# Designing an antibody Fv against ferredoxin

The target is ferredoxin, a small iron–sulfur protein that carries electrons.

Target sequence: MPYVITQACVDVMDKSCMEECPADCIYEGDRMLYIQPDECVECGRCEPVCPQISIFHHEDLPEEGRRFERINAEFFTLGLGGEPLGSPGGARKVGRVGHDHPEAVA

The site of interest spans helices, strands and loops, mixing acidic side chains with hydrophobic patches.

Starting Fv: VH: QVQLVQSGAEVKKPGASVKVSCKASGYTFTNYWIHWVRQAPGQGLEWMGRINTNSGDTKYAPRLQDRVTMTRDTSTSTVYMELSSLRSEDTAVYYCARSEGFKGYYWGQGTTVTVSS VL: DVVMTQSPLSLPVTLGQPASISCKSSQSLLYNNGFTFLNWFQQRPGQSPRRLIYWVSNRDSGVPDRFSGSGSGTDFTLKISRVEAEDVGVYYCMQASVDGNTFGQGTRLEIK

Computed backbone of the complex, before any changes:
Amino acid sequence: MPYVITQACVDVMDKSCMEECPADCIYEGDRMLYIQPDECVECGRCEPVCPQISIFHHEDLPEEGRRFERINAEFFTLGLGGEPLGSPGGARKVGRVGHDHPEAVA
Amino acid sequence: QVQLVQSGAEVKKPGASVKVSCKASGYTFTNYWIHWVRQAPGQGLEWMGRINTNSGDTKYAPRLQDRVTMTRDTSTSTVYMELSSLRSEDTAVYYCARSEGFKGYYWGQGTTVTVSS
Amino acid sequence: DVVMTQSPLSLPVTLGQPASISCKSSQSLLYNNGFTFLNWFQQRPGQSPRRLIYWVSNRDSGVPDRFSGSGSGTDFTLKISRVEAEDVGVYYCMQASVDGNTFGQGTRLEIK
């Protein structure tokens, strides 16, 4: 259901999508950005603002980016840097998380 | 149907300013950003900047940031690009565009600005 | 700044024949993530630009499959397998980065 940030974001992190997201649900890892799937309101404002075309609605994911639907979700549910992030309710108050999902950067 | 209709051609002298308008229709104006791109004769296209139509926030190309101002009027669904301290190298066709990400772009028809001494 | 250089600048083609347009960048466009953000645009006479291809080789929706892109590093190519009358116009390559975009100078395709 949500929008998904894919591997084209790794080591680019343009962040225009964070500026546009009305739910503030786009979180900053170390090398890419991640959309919290339960906070995403599916408005679509983030996709057209990315110059690298890194963001897709989950129904539009290209084959090579399909795994990123799981990777975006797991960034929040796996305790990658200690406690799981879960659904914090706003990326701005969290700031830079400082780690990545291992499959995003491998 | 998405449309971006721009104001008419302009002829200016060096040192003047120009303000080009871009009126949007066929979609919710504040849901999409508008970019400005120009094309000098015999040159490639040059990205000038973009405006967040909802908040009014802007980002400009570094080469132009001290001379370009982009604004919008949500009541008329119109974006404006103003370029000051015009030089002959600012002679170009100026386009507004709405990006759709992987789905492409919608472009205005272009506005020719000629700067001559 | 990344400079994009196209060749040829003028390309007369017979209807139904292939066309090939070269674009070279002044530095590698390959990112550490394996992506290259190289686009191709078409501008028909009297019309605004239209993007045809993104990520070197991915066609935009509604772009005929006679258009294809290829290349890597600094060398890129747009091909039209069989030129049609509606393909007349100017073609631009463009690189996209967080620091801004850079277009080539354009290639004018004409029917001879």

HC and LC mark the antibody's heavy and light chains, and residues without a chain label belong to the target. Numbering is sequential along each chain, not by an antibody scheme. All structures and binding outcomes here are computer predictions, not measurements.

Each variant is made from the incumbent, the best design so far. The first incumbent is the starting Fv, which has no reliable pose on the target.

## Variant 1

Would swapping the incumbent for LC S97L improve predicted binding? No, it is a setback. Leucine replaces a small hydroxyl side chain in CDR-L3 with hydrophobic bulk. Neither design docks reliably, so contacts cannot explain the drop.

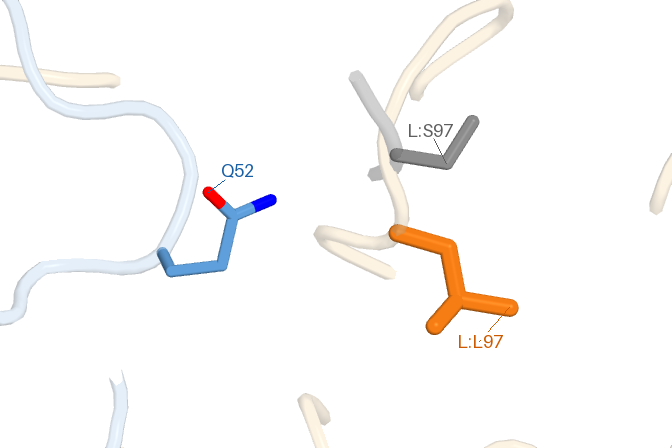
LC S97L near target Q52, with the old side chain gray, the new one orange and the target blue. Here and below, any dashes link polar atoms that lie close in one sampled model; some don't hold up in repeat predictions, and the text doesn't count them.

## Variant 2

Should HC T30D/N31R/N54Y with LC Y54P be considered a gain-of-binding variant? No, it is predicted to lose binding. CDR-H1 gains two charges and CDR-H2 a ring, while proline may distort the LC framework. The pose remains uncertain, and so does the cause.

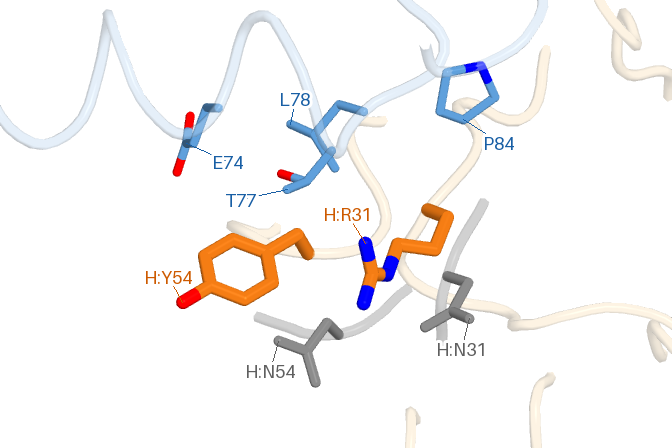
HC N31R/N54Y with target E74, T77, L78 and P84, the old binder overlaid on the new pose.

## Variant 3

Is HC S99Y predicted to hold the target as well as the incumbent does? Yes, and even better. A defined pose emerges, in which this CDR-H3 tyrosine lies against target P48, V49, C50 and P51 and hydrogen-bonds to the C50 backbone. Its ring probably covers this nonpolar stretch as serine cannot. The edit is carried forward.

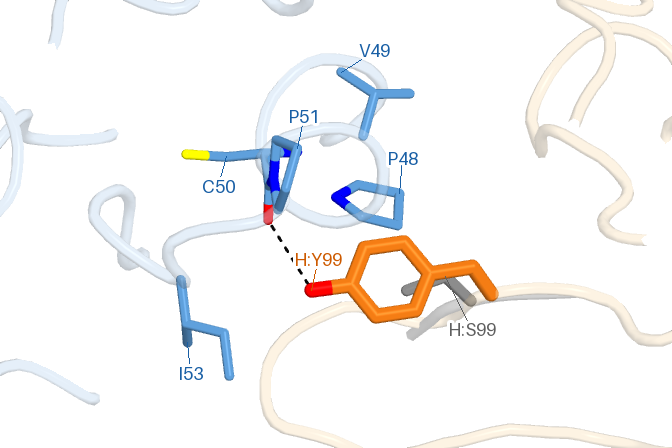
HC S99Y with target P48, V49, C50, P51 and I53.

## Variant 4

Would adopting HC Y99V/E100R improve predicted binding? No, it is a large setback. Valine removes the ring and hydroxyl that meet target P48 through P51, and arginine reverses a charge that only grazes E47 and P48. No dependable pose remains, though either edit could be responsible.

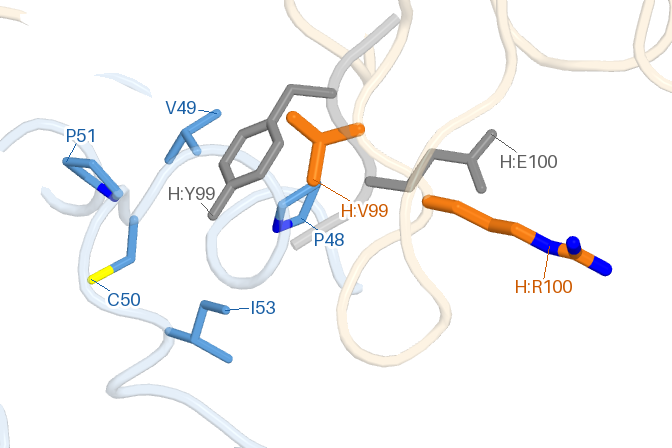
HC Y99V/E100R with target P48 through P51 and I53.

## Variant 5

Does HC W33K/G101W with LC N33H/F37Y count as a predicted gain? No, modelled binding falls sharply, and the pose is lost. In the incumbent, HC W33 touches target S16, E19, E20 and V49, LC N33 hydrogen-bonds to the A8 and V10 backbone, and LC F37 meets A8, V12 and Q52. Disturbing these contacts may hurt, as may crowding HC position 101.

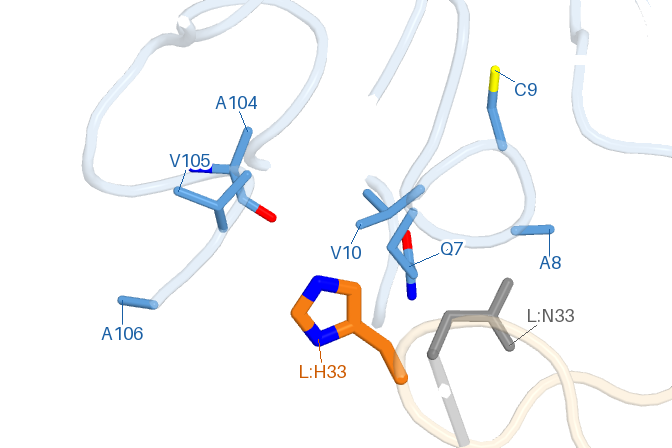
LC N33H overlaid on the earlier pose, with target Q7 through V10.

## Variant 6

Is HC Y99V/F102Y with LC F35V/Y54S expected to hold on as well as before? No, far less well. Four aromatic contacts change together: HC Y99 around target P48, HC F102 on E47, I53, F56 and D60, LC F35 on Q7 and A8, and LC Y54 on I53. Losing three rings plausibly explains why docking becomes unreliable.

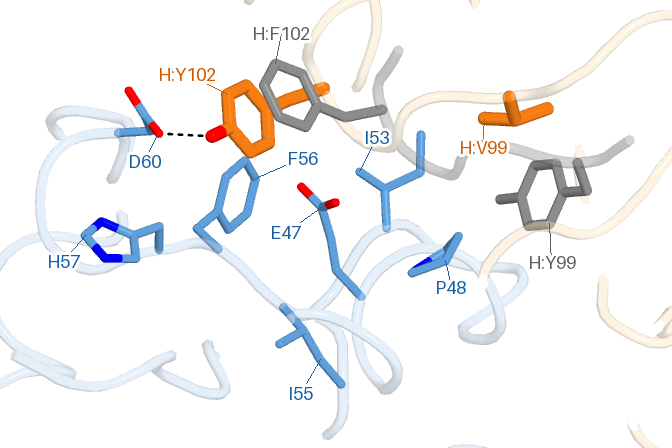
HC Y99V/F102Y with target E47, P48, I53, F56 and D60.

## Variant 7

Would switching to HC N31E with LC S97L improve predicted binding? No, it is a major setback, with no settled pose. HC N31 hydrogen-bonds to target R45 in the incumbent, while LC S97 just brushes Q52. Glutamate might seem suited to arginine, but its effect cannot be separated from that of a leucine that already hurts in variant 1.

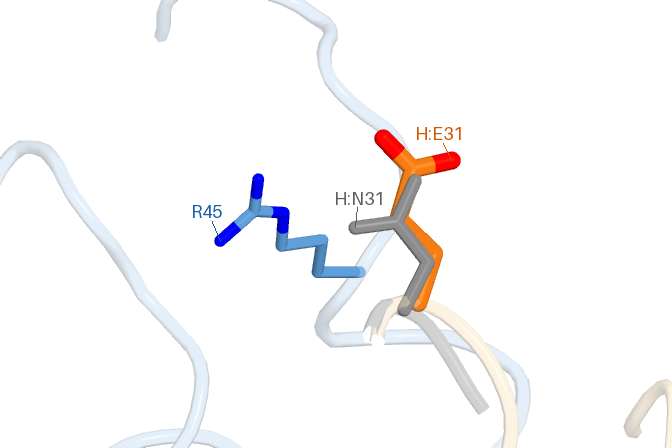
HC N31E with target R45.

## Variant 8

Should HC N31D/Y99W/F102L with LC N33V be considered a gain in binding? No, the predicted loss is large. The HC edits alter contacts with target R45, the P48 stretch and the F56 patch. Valine's side chain also cannot reproduce the hydrogen bonds of LC N33. Without a trustworthy pose, no single cause stands out.

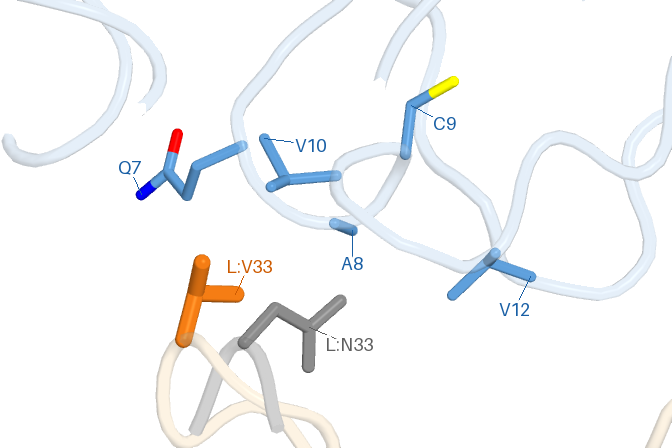
LC N33V overlaid on the earlier pose, with target Q7, A8, V10 and V12.

## Variant 9

Does HC N54G/Y99F/K103Q with LC F35I still hold the target as well? Yes, and it is predicted to hold better. LC I35 keeps the contacts with target Q7 and A8, but none of the three new HC residues touches the target steadily, so the hydrogen bond to C50 disappears.

Elsewhere, HC W33 leaves target S16 and E19 for P51 and a hydrogen bond to the V49 backbone. HC N52 gains a bond to S16, while HC N31 loses its bond to R45. This rearrangement may explain the gain, though no edit is isolated. All four are carried forward.

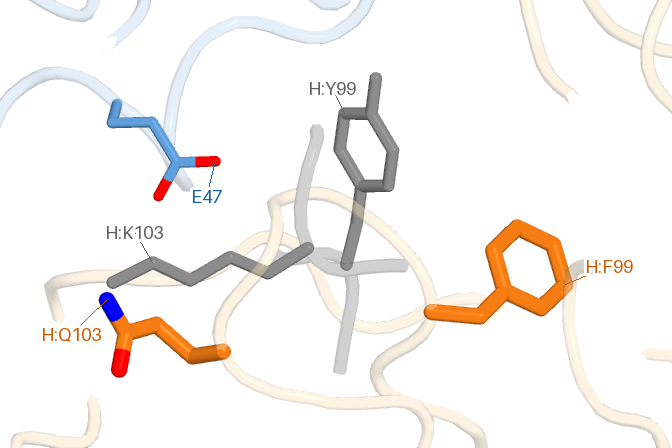
HC Y99F/K103Q with target E47, the old binder overlaid on the new pose.

## Variant 10

Would swapping the incumbent for LC Y31D/S97I improve predicted binding? No, it is a severe setback that leaves the pose unresolved. LC Y31 rests on target D11 and V12 and hydrogen-bonds to the D11 backbone. Aspartate removes that ring and may repel D11, while isoleucine adds bulk near Q52.

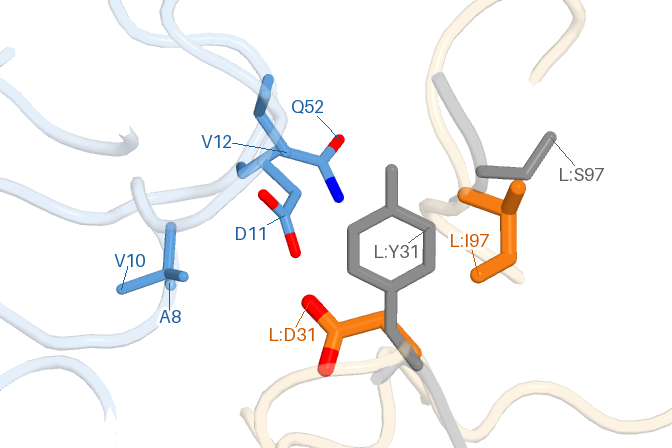
LC Y31D/S97I with target D11, V12 and Q52.

## Variant 11

Is HC F102Y with LC Y31A/W55L/N58L a gain-of-binding variant? No, predicted binding drops steeply. Besides losing the LC Y31 ring, it gives up LC W55, which covers target A8, F56, P62 and E64, and the LC N58 hydrogen bond to E64. Docking becomes uncertain, and these losses could mask any effect of the added HC hydroxyl.

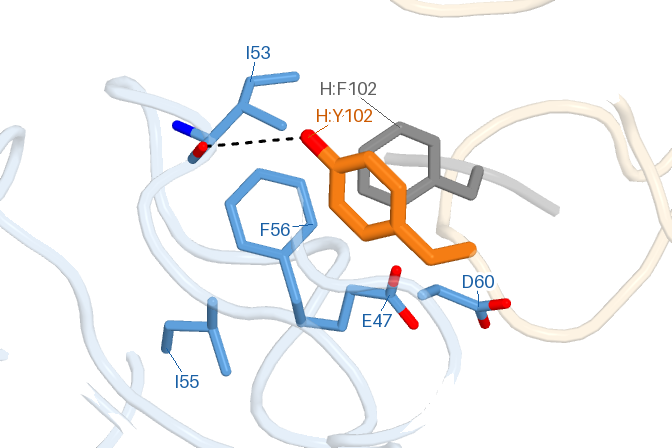
HC F102Y with target E47, I53, F56 and D60.

## Variant 12

Is HC S55K/E100K predicted to keep its hold? No, it holds far less well and finds no clear pose. In the incumbent, HC S55 only skims target E19, and HC E100 skims P48, C50 and P51. Such light contacts do not explain the loss, but adding positive charge against an acidic target is evidently no guarantee.

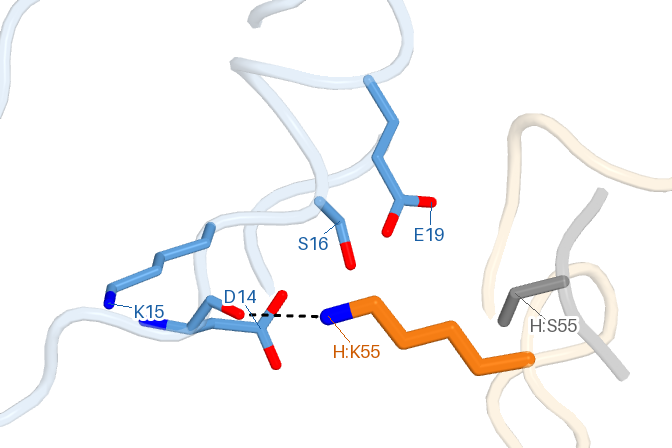
HC S55K with target D14, K15, S16 and E19.

## Variant 13

Would adopting HC Q103L with LC Y54G improve predicted binding? No, it is a large setback. HC Q103 has no consistent target contact, whereas the framework residue LC Y54 leans on target F56. Replacing that ring with glycine seems the likelier reason the pose is lost.

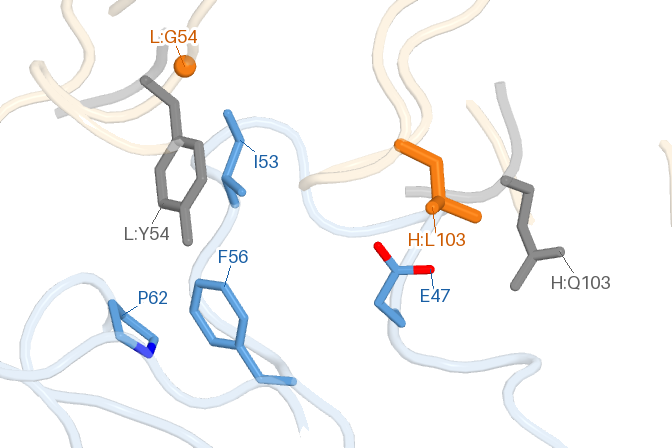
HC Q103L and LC Y54G overlaid on the earlier pose, with target E47, I53, F56 and P62.

## Variant 14

Should HC F102Y with LC N33G be considered a gain-of-binding variant? Yes, the predicted gain is large. HC Y102 keeps its backbone hydrogen bond to target E47 and its packing against E47 and F56, and adds hydrogen bonds to D60 and the H57 backbone. It leaves I53, which HC F99 now contacts along with P51.

Meanwhile, LC G33 gives up hydrogen bonds to the backbone of target Q7, A8 and V10. The tyrosine hydroxyl, reaching polar partners beside a hydrophobic patch, is thus the more plausible contributor, although neither edit is tested alone. Both are carried forward.

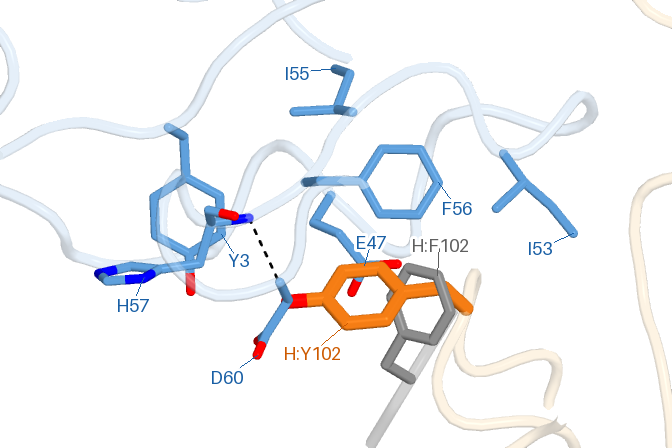
HC F102Y with target E47, F56, H57 and D60.

## Variant 15

Does HC G54N/Y102F with LC G33N/I35F hold on as well as before? No, its predicted hold is far weaker. These reversions restore the LC N33 hydrogen bonds and preserve packing at LC position 35, but HC position 102 loses its bonds to target H57 and D60.

HC N54 grazes target R45, HC W33 shifts back toward S16 and E20, and HC N52 loses its bond to S16. The restored contacts apparently cannot compensate.

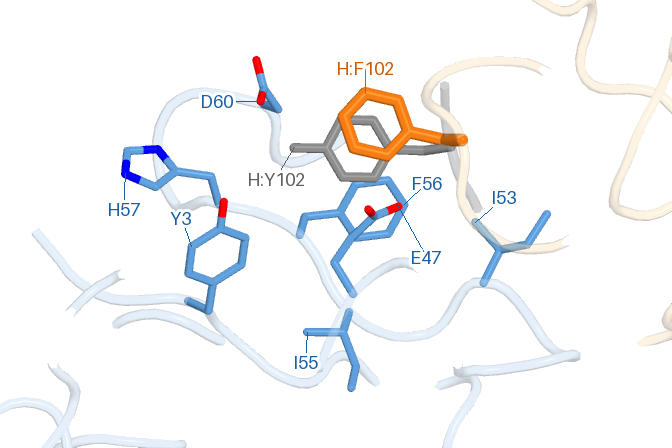
HC Y102F with target E47, F56, H57 and D60.

## Variant 16

Would switching to HC N52S improve predicted binding? No, this single edit is a major setback. The CDR-H2 asparagine hydrogen-bonds to target S16, and serine is probably too short to reach. HC W33 also loses its bond to V49, HC F99 leaves P51, and LC V98 leaves V12. New contacts, including a bond from LC W55 to the Q52 backbone, do not appear to offset these losses.

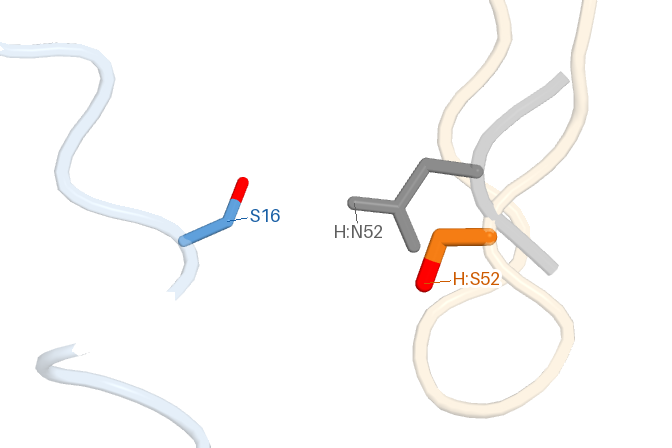
HC N52S with target S16.

## Variant 17

Does HC G101A with LC Y54N count as a gain? No, it suffers a large predicted loss and no longer docks convincingly. HC G101 lightly touches target E47, P48 and I53, where even a methyl group may not fit. Asparagine also removes the LC ring lying against I53 and F56, so either edit could matter.

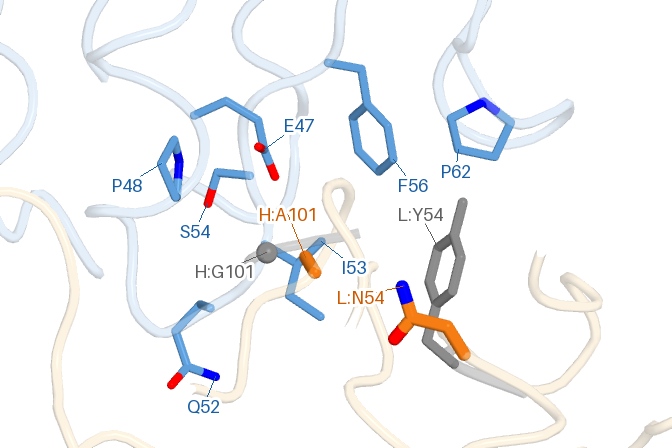
HC G101A and LC Y54N overlaid on the earlier pose, with target E47, P48, I53 and F56.

## Variant 18

Is HC G101R with LC S57G expected to hold the target as well? No, far less well, with no reliable pose. LC S57 has only a glancing contact with target E64. Arginine could in principle pair with E47, but its bulk, or the loss of glycine's flexibility, may disrupt CDR-H3.

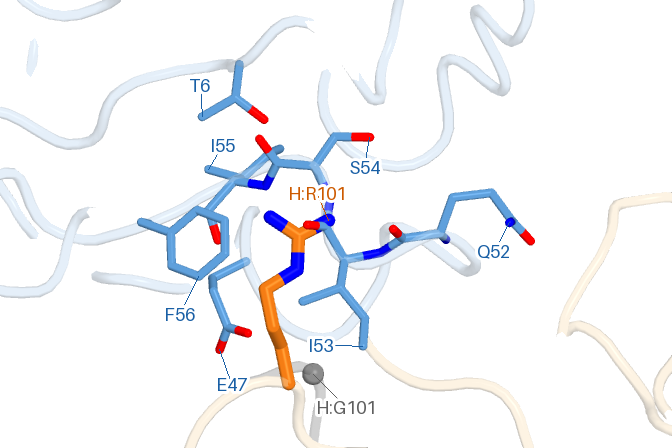
HC G101R overlaid on the earlier pose, with target E47, Q52, I53 and F56.

## What this target wants

The best design is variant 14, predicted to bind far better than the start, with a confidently modelled interface. It carries HC N54G/S99F/F102Y/K103Q and LC N33G/F35I.

Final Fv: VH: QVQLVQSGAEVKKPGASVKVSCKASGYTFTNYWIHWVRQAPGQGLEWMGRINTGSGDTKYAPRLQDRVTMTRDTSTSTVYMELSSLRSEDTAVYYCARFEGYQGYYWGQGTTVTVSS VL: DVVMTQSPLSLPVTLGQPASISCKSSQSLLYNGGITFLNWFQQRPGQSPRRLIYWVSNRDSGVPDRFSGSGSGTDFTLKISRVEAEDVGVYYCMQASVDGNTFGQGTRLEIK

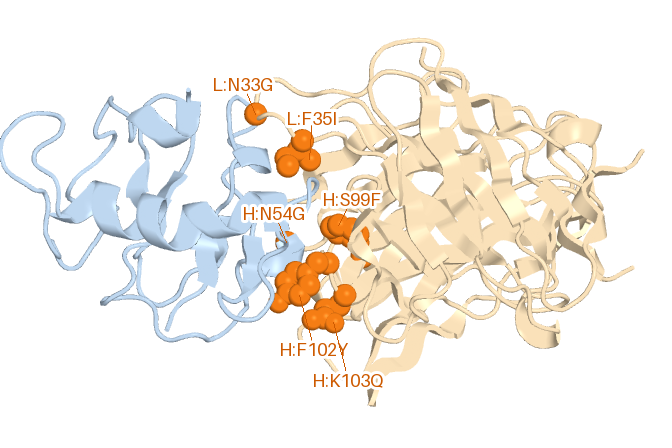
The final complex, with the target pale blue, the binder pale orange and side chains that differ from the start as orange spheres.

The predictions favor aromatic side chains over the target's hydrophobic surface: HC Y32 on P48, HC W33 on V49 and P51, HC F99 on P51 and I53, and LC Y54 and LC W55 around F56. At HC position 102 they favor tyrosine, which both packs against F56 and hydrogen-bonds to H57 and D60. LC Y31, LC I35, LC F37 and LC V98 extend the packing around A8 and V12.

They also favor well-placed asparagines: HC N52 for target S16, LC N32 for D11 and LC N58 for E64. Single edits support asparagine at HC position 52 and a ring at HC position 99, while the other preferences rest on contacts or combined edits.

The predictions argue against stripping the central rings or putting bulky aliphatic residues at LC position 97. More tentatively, they favor keeping HC G101 and avoiding positive charge at HC positions 55 and 100, despite the target's acidity.